# Side-chain swaps in a nanobody against an Aha1-like domain

The starting design was a 119-residue nanobody modelled with all three CDR loops against its target, an Activator of Hsp90 ATPase homologue 1/2-like C-terminal domain-containing protein.

Target: MDNLFSHAASEAAGTAEPASTGELDPVVYTVVVPGAVARAFMGFTEHTHLWWPLEEHSVYGAGSYVEFEENLVLESADDGRTAVWGSIDDWQPPLSFHASWHPGTSAVWSTEVRVAFRTVEDGTELRLVHSGWEGAEDPAAARADYAAGWPGVLDRFVRFMGGSGA

Starting binder: QVQLQESGGGLVQAGGSLRLSCAASGFTVSYLIVGWYRQAPGKEREFVAWIAYDGSTNYADSVKGRFTISRDNAKNTVYLQMNSLKPEDTAVYYCARKRGGFSLGKLYWGQGTQVTVSS

The predicted pose of the binder on its target:
Amino acid sequence: MDNLFSHAASEAAGTAEPASTGELDPVVYTVVVPGAVARAFMGFTEHTHLWWPLEEHSVYGAGSYVEFEENLVLESADDGRTAVWGSIDDWQPPLSFHASWHPGTSAVWSTEVRVAFRTVEDGTELRLVHSGWEGAEDPAAARADYAAGWPGVLDRFVRFMGGSGA
Amino acid sequence: QVQLQESGGGLVQAGGSLRLSCAASGFTVSYLIVGWYRQAPGKEREFVAWIAYDGSTNYADSVKGRFTISRDNAKNTVYLQMNSLKPEDTAVYYCARKRGGFSLGKLYWGQGTQVTVSS
Repeated sequence: MDNLFSHAASEAAGTAEPASTGELDPVVYTVVVPGAVARAFMGFTEHTHLWWPLEEHSVYGAGSYVEFEENLVLESADDGRTAVWGSIDDWQPPLSFHASWHPGTSAVWSTEVRVAFRTVEDGTELRLVHSGWEGAEDPAAARADYAAGWPGVLDRFVRFMGGSGA
Repeated sequence: QVQLQESGGGLVQAGGSLRLSCAASGFTVSYLIVGWYRQAPGKEREFVAWIAYDGSTNYADSVKGRFTISRDNAKNTVYLQMNSLKPEDTAVYYCARKRGGFSLGKLYWGQGTQVTVSS
């Protein structure tokens, strides 16, 4: 059963014709952090290893670290082995990036993650959109897994940036 | 559906060798992380080795240098070559694969194959 503590955005972009029964809506999450857009972008992309829950949500577990390295989202184990979580195909600092997303698998089974940052009254709004479920091994299972997990991951980011957790 | 079928277990004298096989169906072994775990009587299941989609490998310290994990993509099969076997290697050996995404800590398990190393 899907565990959605916060709203996913309810409005799918309905311009594409879905397959008869198989098209799945994006997962959408929005959080606000204090500070300027450049600070939030840097926190998300250059300090990822400080807030990402690596013990639970990584290939190598505790002691590894994750970074945005060139055109990759890349995890490194403490013995130097690496795992590619995704490839960055649109890099627009400090405003947004778009990456394929496949932690734990080859890129053959990729989904798509977009993250965008904009100024709001209380700081910076981060909007994460996860889509492309048809690229996953099991689209419905992948969507359910990510829908359940993103709130906790993003809450870690909010706390890292000095915001209040949900 | 995801299935993992181990074979190749048996009785072997200390110092001997065995090769375990894990034939996979319902998924492609070269697209994700597949490995071996073992459980000795009265003990918890422990990690032995895994091979990732990029061919990189990882071994438990207790087997490093004696065991080799490999993959045959054409047969969709992962192997564990076990050399220089010791009585302490006696266990049920399980093939397992990781799940992706936020479920990386969860595994699909095979049925297990018994390895018994006599002195």

Numbering is sequential along each chain, without an antibody scheme. In the binder's CDR3, Phe102 nestled among target Trp52, His57, Tyr146, Gly149, Trp150 and Val153, while Arg97 formed a salt bridge with target Glu137. CDR1 lay along the target loop spanning Pro103 to Trp109, and CDR2 reached from that loop to target Tyr60 and Arg81.

All structures and effects here are computed predictions and may not reflect real binding.

## Leucine 32 to tryptophan, isoleucine 33 to threonine

Against the starting design, these swaps were predicted to leave a far poorer binder. Binder Leu32 had rested on target Thr105 and Trp109, while its neighbour Ile33 only grazed the target. The mutant had no reliable pose, so the cause remained open.

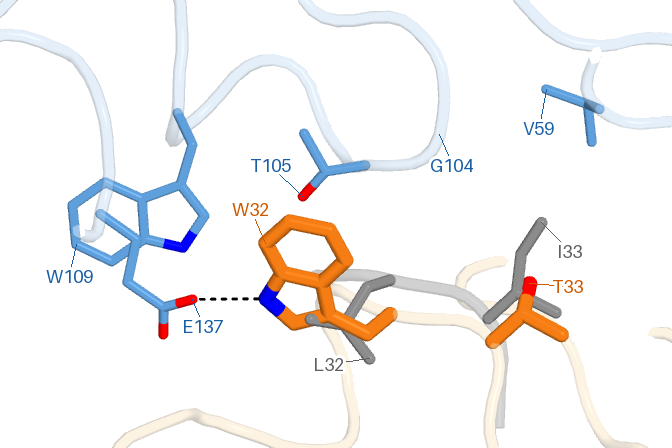
Leucine 32 to tryptophan and isoleucine 33 to threonine, with old side chains gray, new ones orange, and target residues including Thr105 and Trp109 blue. Only one of the repeated predictions is pictured each time, with dashes for its possible hydrogen bonds; the text counts only contacts that most of the models share.

## Glycine 100 to arginine, phenylalanine 102 to leucine

This pair was flagged for a large predicted affinity loss. No convincing complex emerged. Leucine may have underfilled the aromatic site of binder Phe102, or arginine may have disturbed a turn that needed glycine.

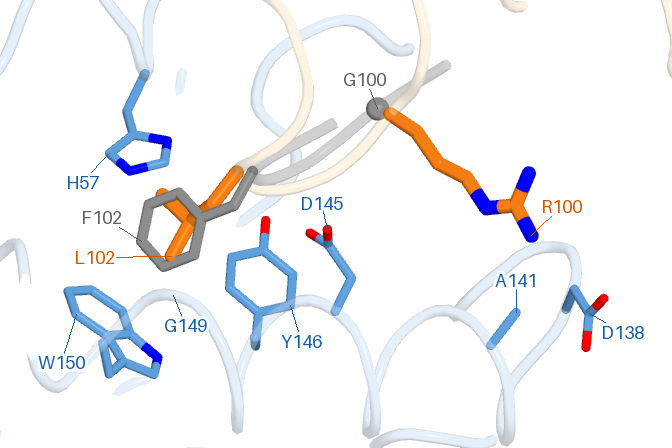
Glycine 100 to arginine and phenylalanine 102 to leucine, near target His57 and Tyr146.

## Tyrosine 31 to leucine, tyrosine 53 to tryptophan

Under these swaps, predicted affinity held about steady. Binder Leu31 kept the backbone hydrogen bond to target Ser106, and binder Trp53 added contact with target Ala83. The extra packing brought no evident benefit, and neither swap was kept.

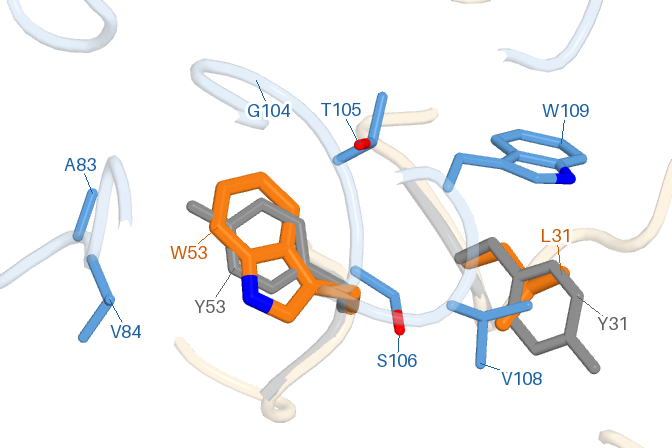
Tyrosine 31 to leucine and tyrosine 53 to tryptophan, near target Ala83, Ser106 and Trp109.

## Phenylalanine 102 to tyrosine

This swap was a large loss for modelled binding. The mutant could not be placed reliably, although it differed by a single hydroxyl. The largely hydrophobic site probably lacked room or a hydrogen-bond partner for that group.

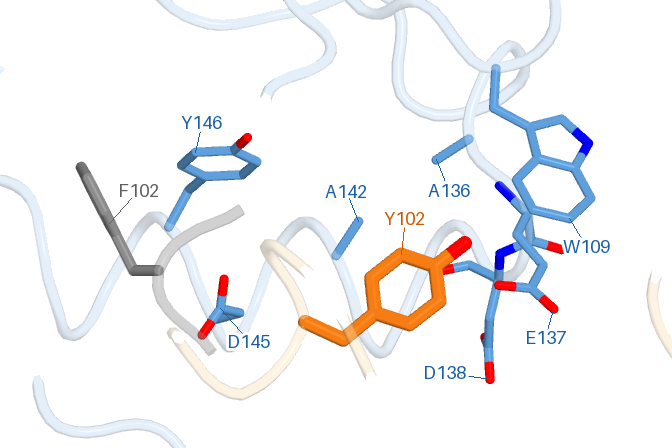
Phenylalanine 102 to tyrosine, laid onto the earlier pose, with target Asp145 and Tyr146.

## Lysine 98 to arginine, leucine 104 to phenylalanine

The computed change in binding was a decrease. Binder Lys98 had brushed target Val59, and binder Leu104 had covered target Ser58, Val59 and Pro103. Both replacements were bulkier, but without a dependable pose, crowding was only a guess.

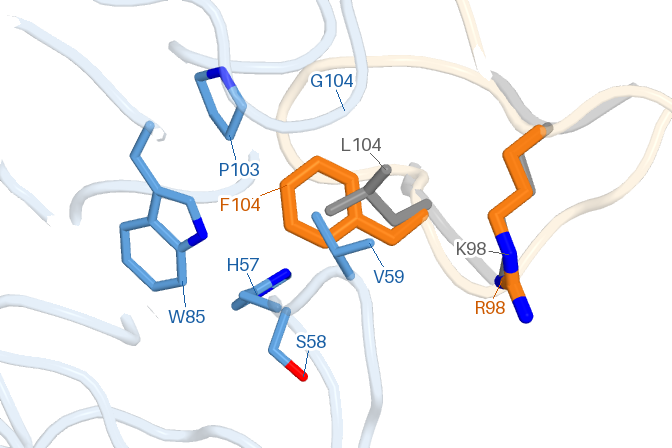
Lysine 98 to arginine and leucine 104 to phenylalanine, near target Val59 and Pro103.

## Alanine 52 to tyrosine

Alanine 52 to tyrosine was predicted to give a better binder. Alanine had made no lasting contact, whereas tyrosine reached target Val59 and Tyr60 and hydrogen-bonded to Arg81, plausibly filling a gap. This mutant became the running best.

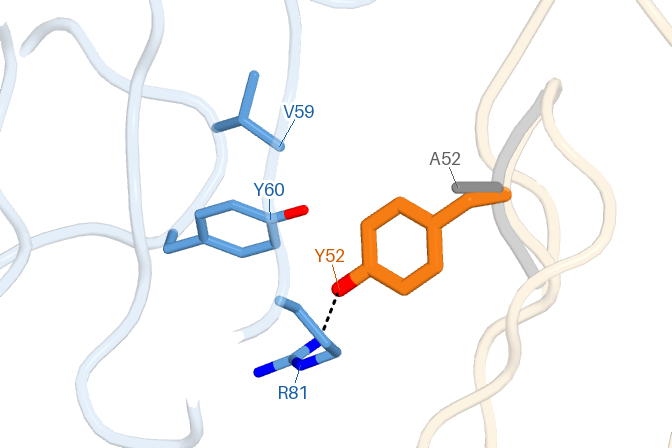
Alanine 52 to tyrosine, near target Val59, Tyr60 and Arg81.

## Tyrosine 52 to aspartate, tyrosine 53 to phenylalanine, leucine 104 to proline

These swaps were flagged for a predicted affinity gain, and all were carried forward. Binder Asp52 gave up the tyrosine's contacts, and binder Phe53 stayed on target Thr105 and Ser106. Binder Pro104 lay against target His57, Ser58, Val59 and Pro103.

Elsewhere in CDR3, Arg99 gained a salt bridge to target Asp145, and the backbones of binder Gly101 and Gly105 bonded to target Tyr146 and Ser58, respectively. Binder Phe102 lost contact with target Trp52 and Trp150, and its backbone bond to Asp145. Proline restricts the backbone and may have reshaped the loop, though this mutant alone could not assign credit.

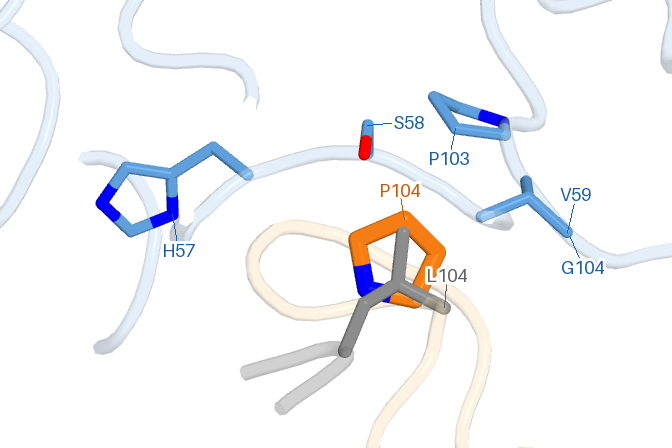
Leucine 104 to proline, near target His57, Ser58 and Val59.

## Proline 104 to leucine

Under this reversal, predicted affinity fell sharply. No trustworthy pose remained, although leucine had been accommodated earlier. This isolated binder Pro104 as important in the new background, perhaps for its rigidity.

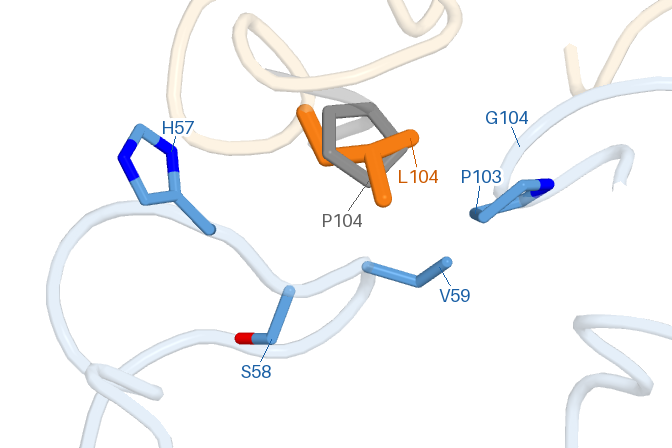
Proline 104 to leucine, near target His57, Val59 and Pro103.

## Asparagine 58 to serine, glycine 105 to tyrosine

This pair was a large loss for computed binding. Binder Asn58 had only skimmed target Arg81, while binder Gly105 had bonded backbone to backbone with target Ser58. A ring might have obstructed that close approach, but the mutant's placement was uncertain and neither swap was tested alone.

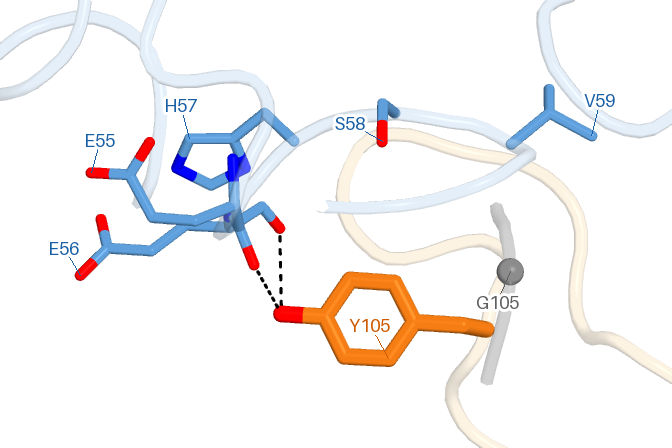
Glycine 105 to tyrosine, near target Glu56, His57 and Ser58.

## Phenylalanine 53 to tyrosine

Against the running best, phenylalanine 53 to tyrosine was predicted to improve binding, and it was kept. Both rings sat on target Thr105 and Ser106, so the contacts did not explain the gain. A hydroxyl may simply suit those polar neighbours.

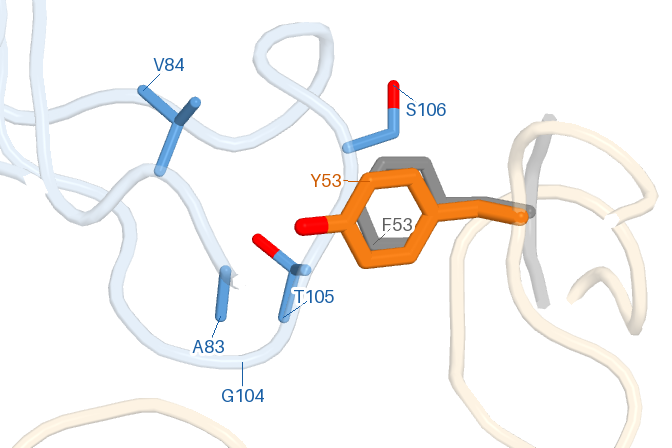
Phenylalanine 53 to tyrosine, near target Thr105 and Ser106.

## Tyrosine 31 to leucine, glycine 100 to proline, proline 104 to phenylalanine

This trio was flagged for a large predicted affinity loss. The mutant found no clear position on the target. It removed the proline beside target His57 and stiffened a glycine near target Pro103, either of which could have distorted CDR3.

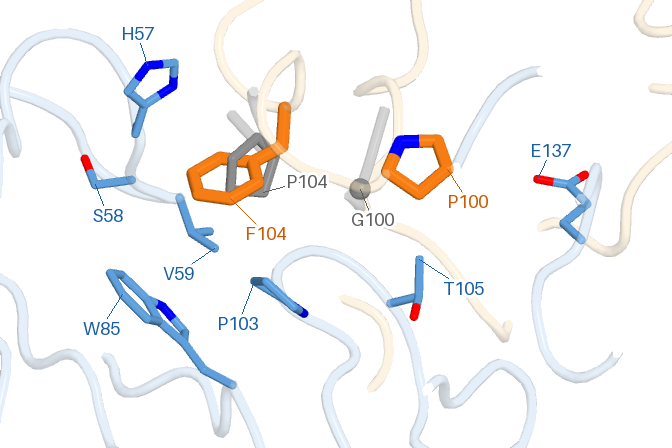
Glycine 100 to proline and proline 104 to phenylalanine, near target His57 and Pro103.

## Tyrosine 31 to leucine, proline 104 to leucine

Under these swaps, expected affinity dropped steeply. Binder Tyr31 had lain on target Ser106, Val108 and Trp109, but the new contacts could not be established. Losing binder Pro104 was probably sufficient, given that swap's effect alone.

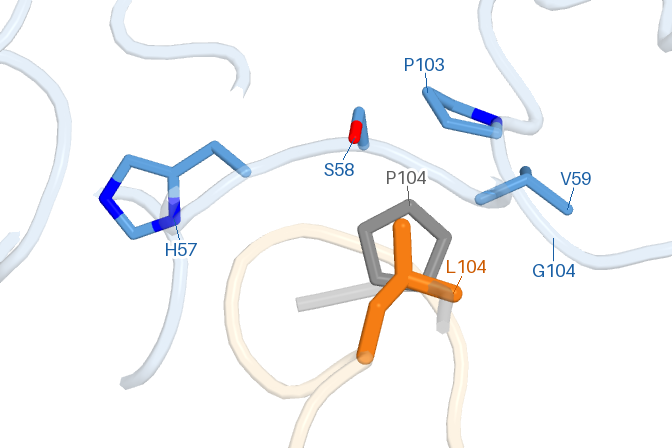
Proline 104 to leucine, near target Ser58, Val59 and Pro103.

## Leucine 32 to glycine, aspartate 52 to tyrosine, proline 104 to phenylalanine

This combination was a large loss for predicted binding. Binder Tyr52 regained its earlier contacts, and binder Phe104 covered the proline's patch. However, binder Gly32 lost the packing on target Thr105 and Trp109, and the links from binder Arg99 to target Asp145 and binder Gly101 to target Tyr146 disappeared. The added aromatic packing apparently could not compensate.

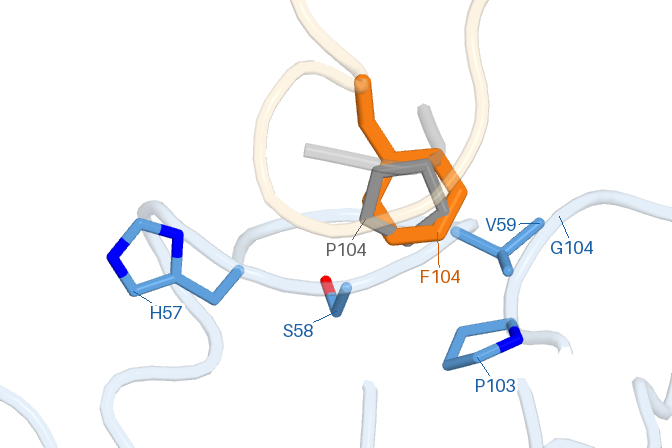
Proline 104 to phenylalanine, near target His57, Val59 and Gly104.

## Leucine 32 to glycine, proline 104 to leucine

The modelled change in binding was a large decrease. No credible pose was found. Glycine removed the side chain that had met target Trp109, but its cost could not be separated from that of replacing the proline.

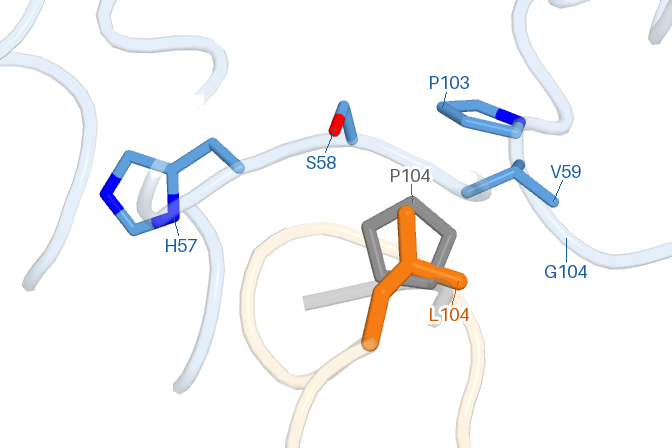
Proline 104 to leucine, near target His57, Ser58 and Gly104.

## Tryptophan 50 to glutamine, aspartate 52 to glycine

Together these swaps were predicted to make a better binder, which became the running best. Binder Trp50 had by now only grazed target Arg81, whereas glutamine packed against it and hydrogen-bonded to both target Tyr60 and Arg81. Binder Asp52 had made marginal contact, and glycine made none that lasted. An amide can donate and accept hydrogen bonds, which plausibly suited this patch, although removing the aspartate may also have helped.

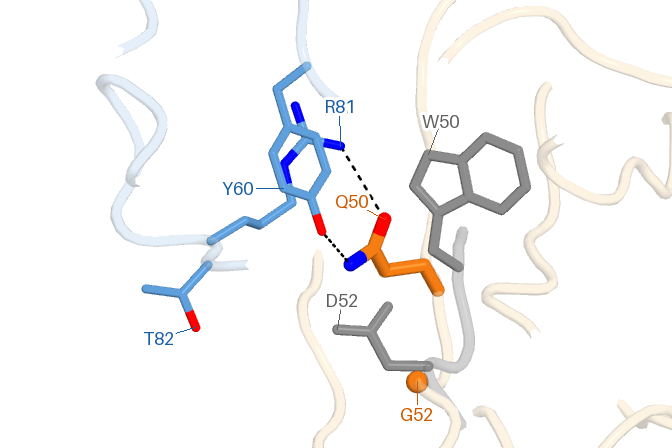
Tryptophan 50 to glutamine and aspartate 52 to glycine, near target Tyr60, Arg81 and Thr82.

## Tyrosine 31 to leucine

Tyrosine 31 to leucine was flagged as roughly neutral for predicted affinity and was not kept. Leucine preserved the backbone bond to target Ser106 and the packing on target Ser106, Val108 and Trp109, suggesting that the ring was dispensable.

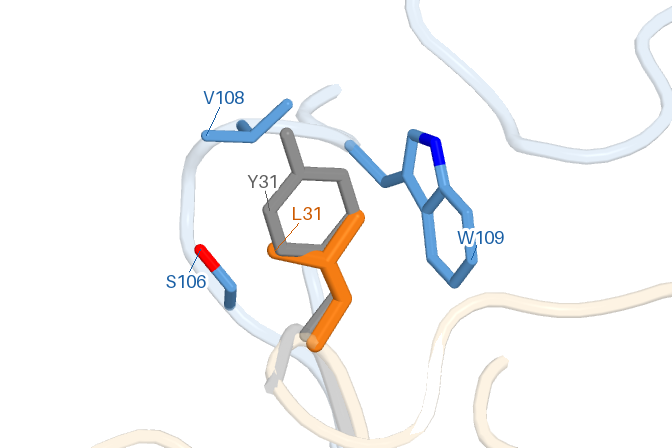
Tyrosine 31 to leucine, near target Ser106, Val108 and Trp109.

## The overall best and what the target wants

The overall best carried tryptophan 50 to glutamine, alanine 52 to glycine and leucine 104 to proline. It was predicted to bind far better than the start, with a confidently modelled interface.

Final binder: QVQLQESGGGLVQAGGSLRLSCAASGFTVSYLIVGWYRQAPGKEREFVAQIGYDGSTNYADSVKGRFTISRDNAKNTVYLQMNSLKPEDTAVYYCARKRGGFSPGKLYWGQGTQVTVSS

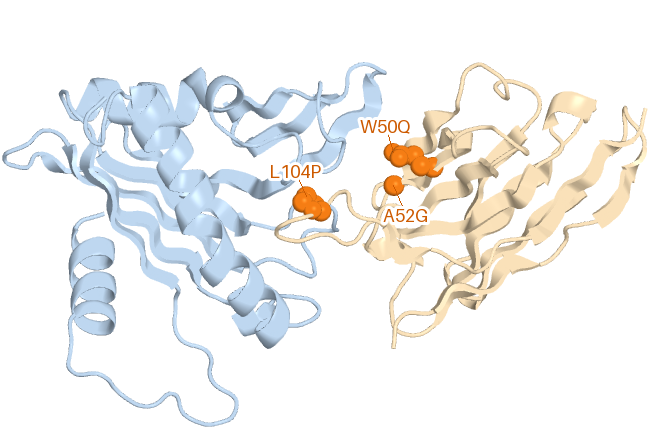
The final complex, with the target pale blue, the binder pale orange and side chains that differ from the start as orange spheres.

The predictions favored an interface carried by CDR3, with phenylalanine at 102 in the hydrophobic site and proline at 104 against the target loops. Around them, binder Arg97 and Arg99 paired with target Glu137 and Asp145, and binder Gly101 and Gly105 supplied backbone hydrogen bonds.

In CDR2, they favored tyrosine over phenylalanine at 53, and glutamine at 50 together with glycine at 52. In CDR1, position 31 accepted tyrosine or leucine, while Leu32 supplied packing.

The clearest changes to avoid were tyrosine at binder position 102 and a return to leucine at 104. Mutants replacing binder Leu32, Gly100 or Gly105 also fared badly in the predictions, but always alongside other swaps, so the case for keeping those residues was less certain.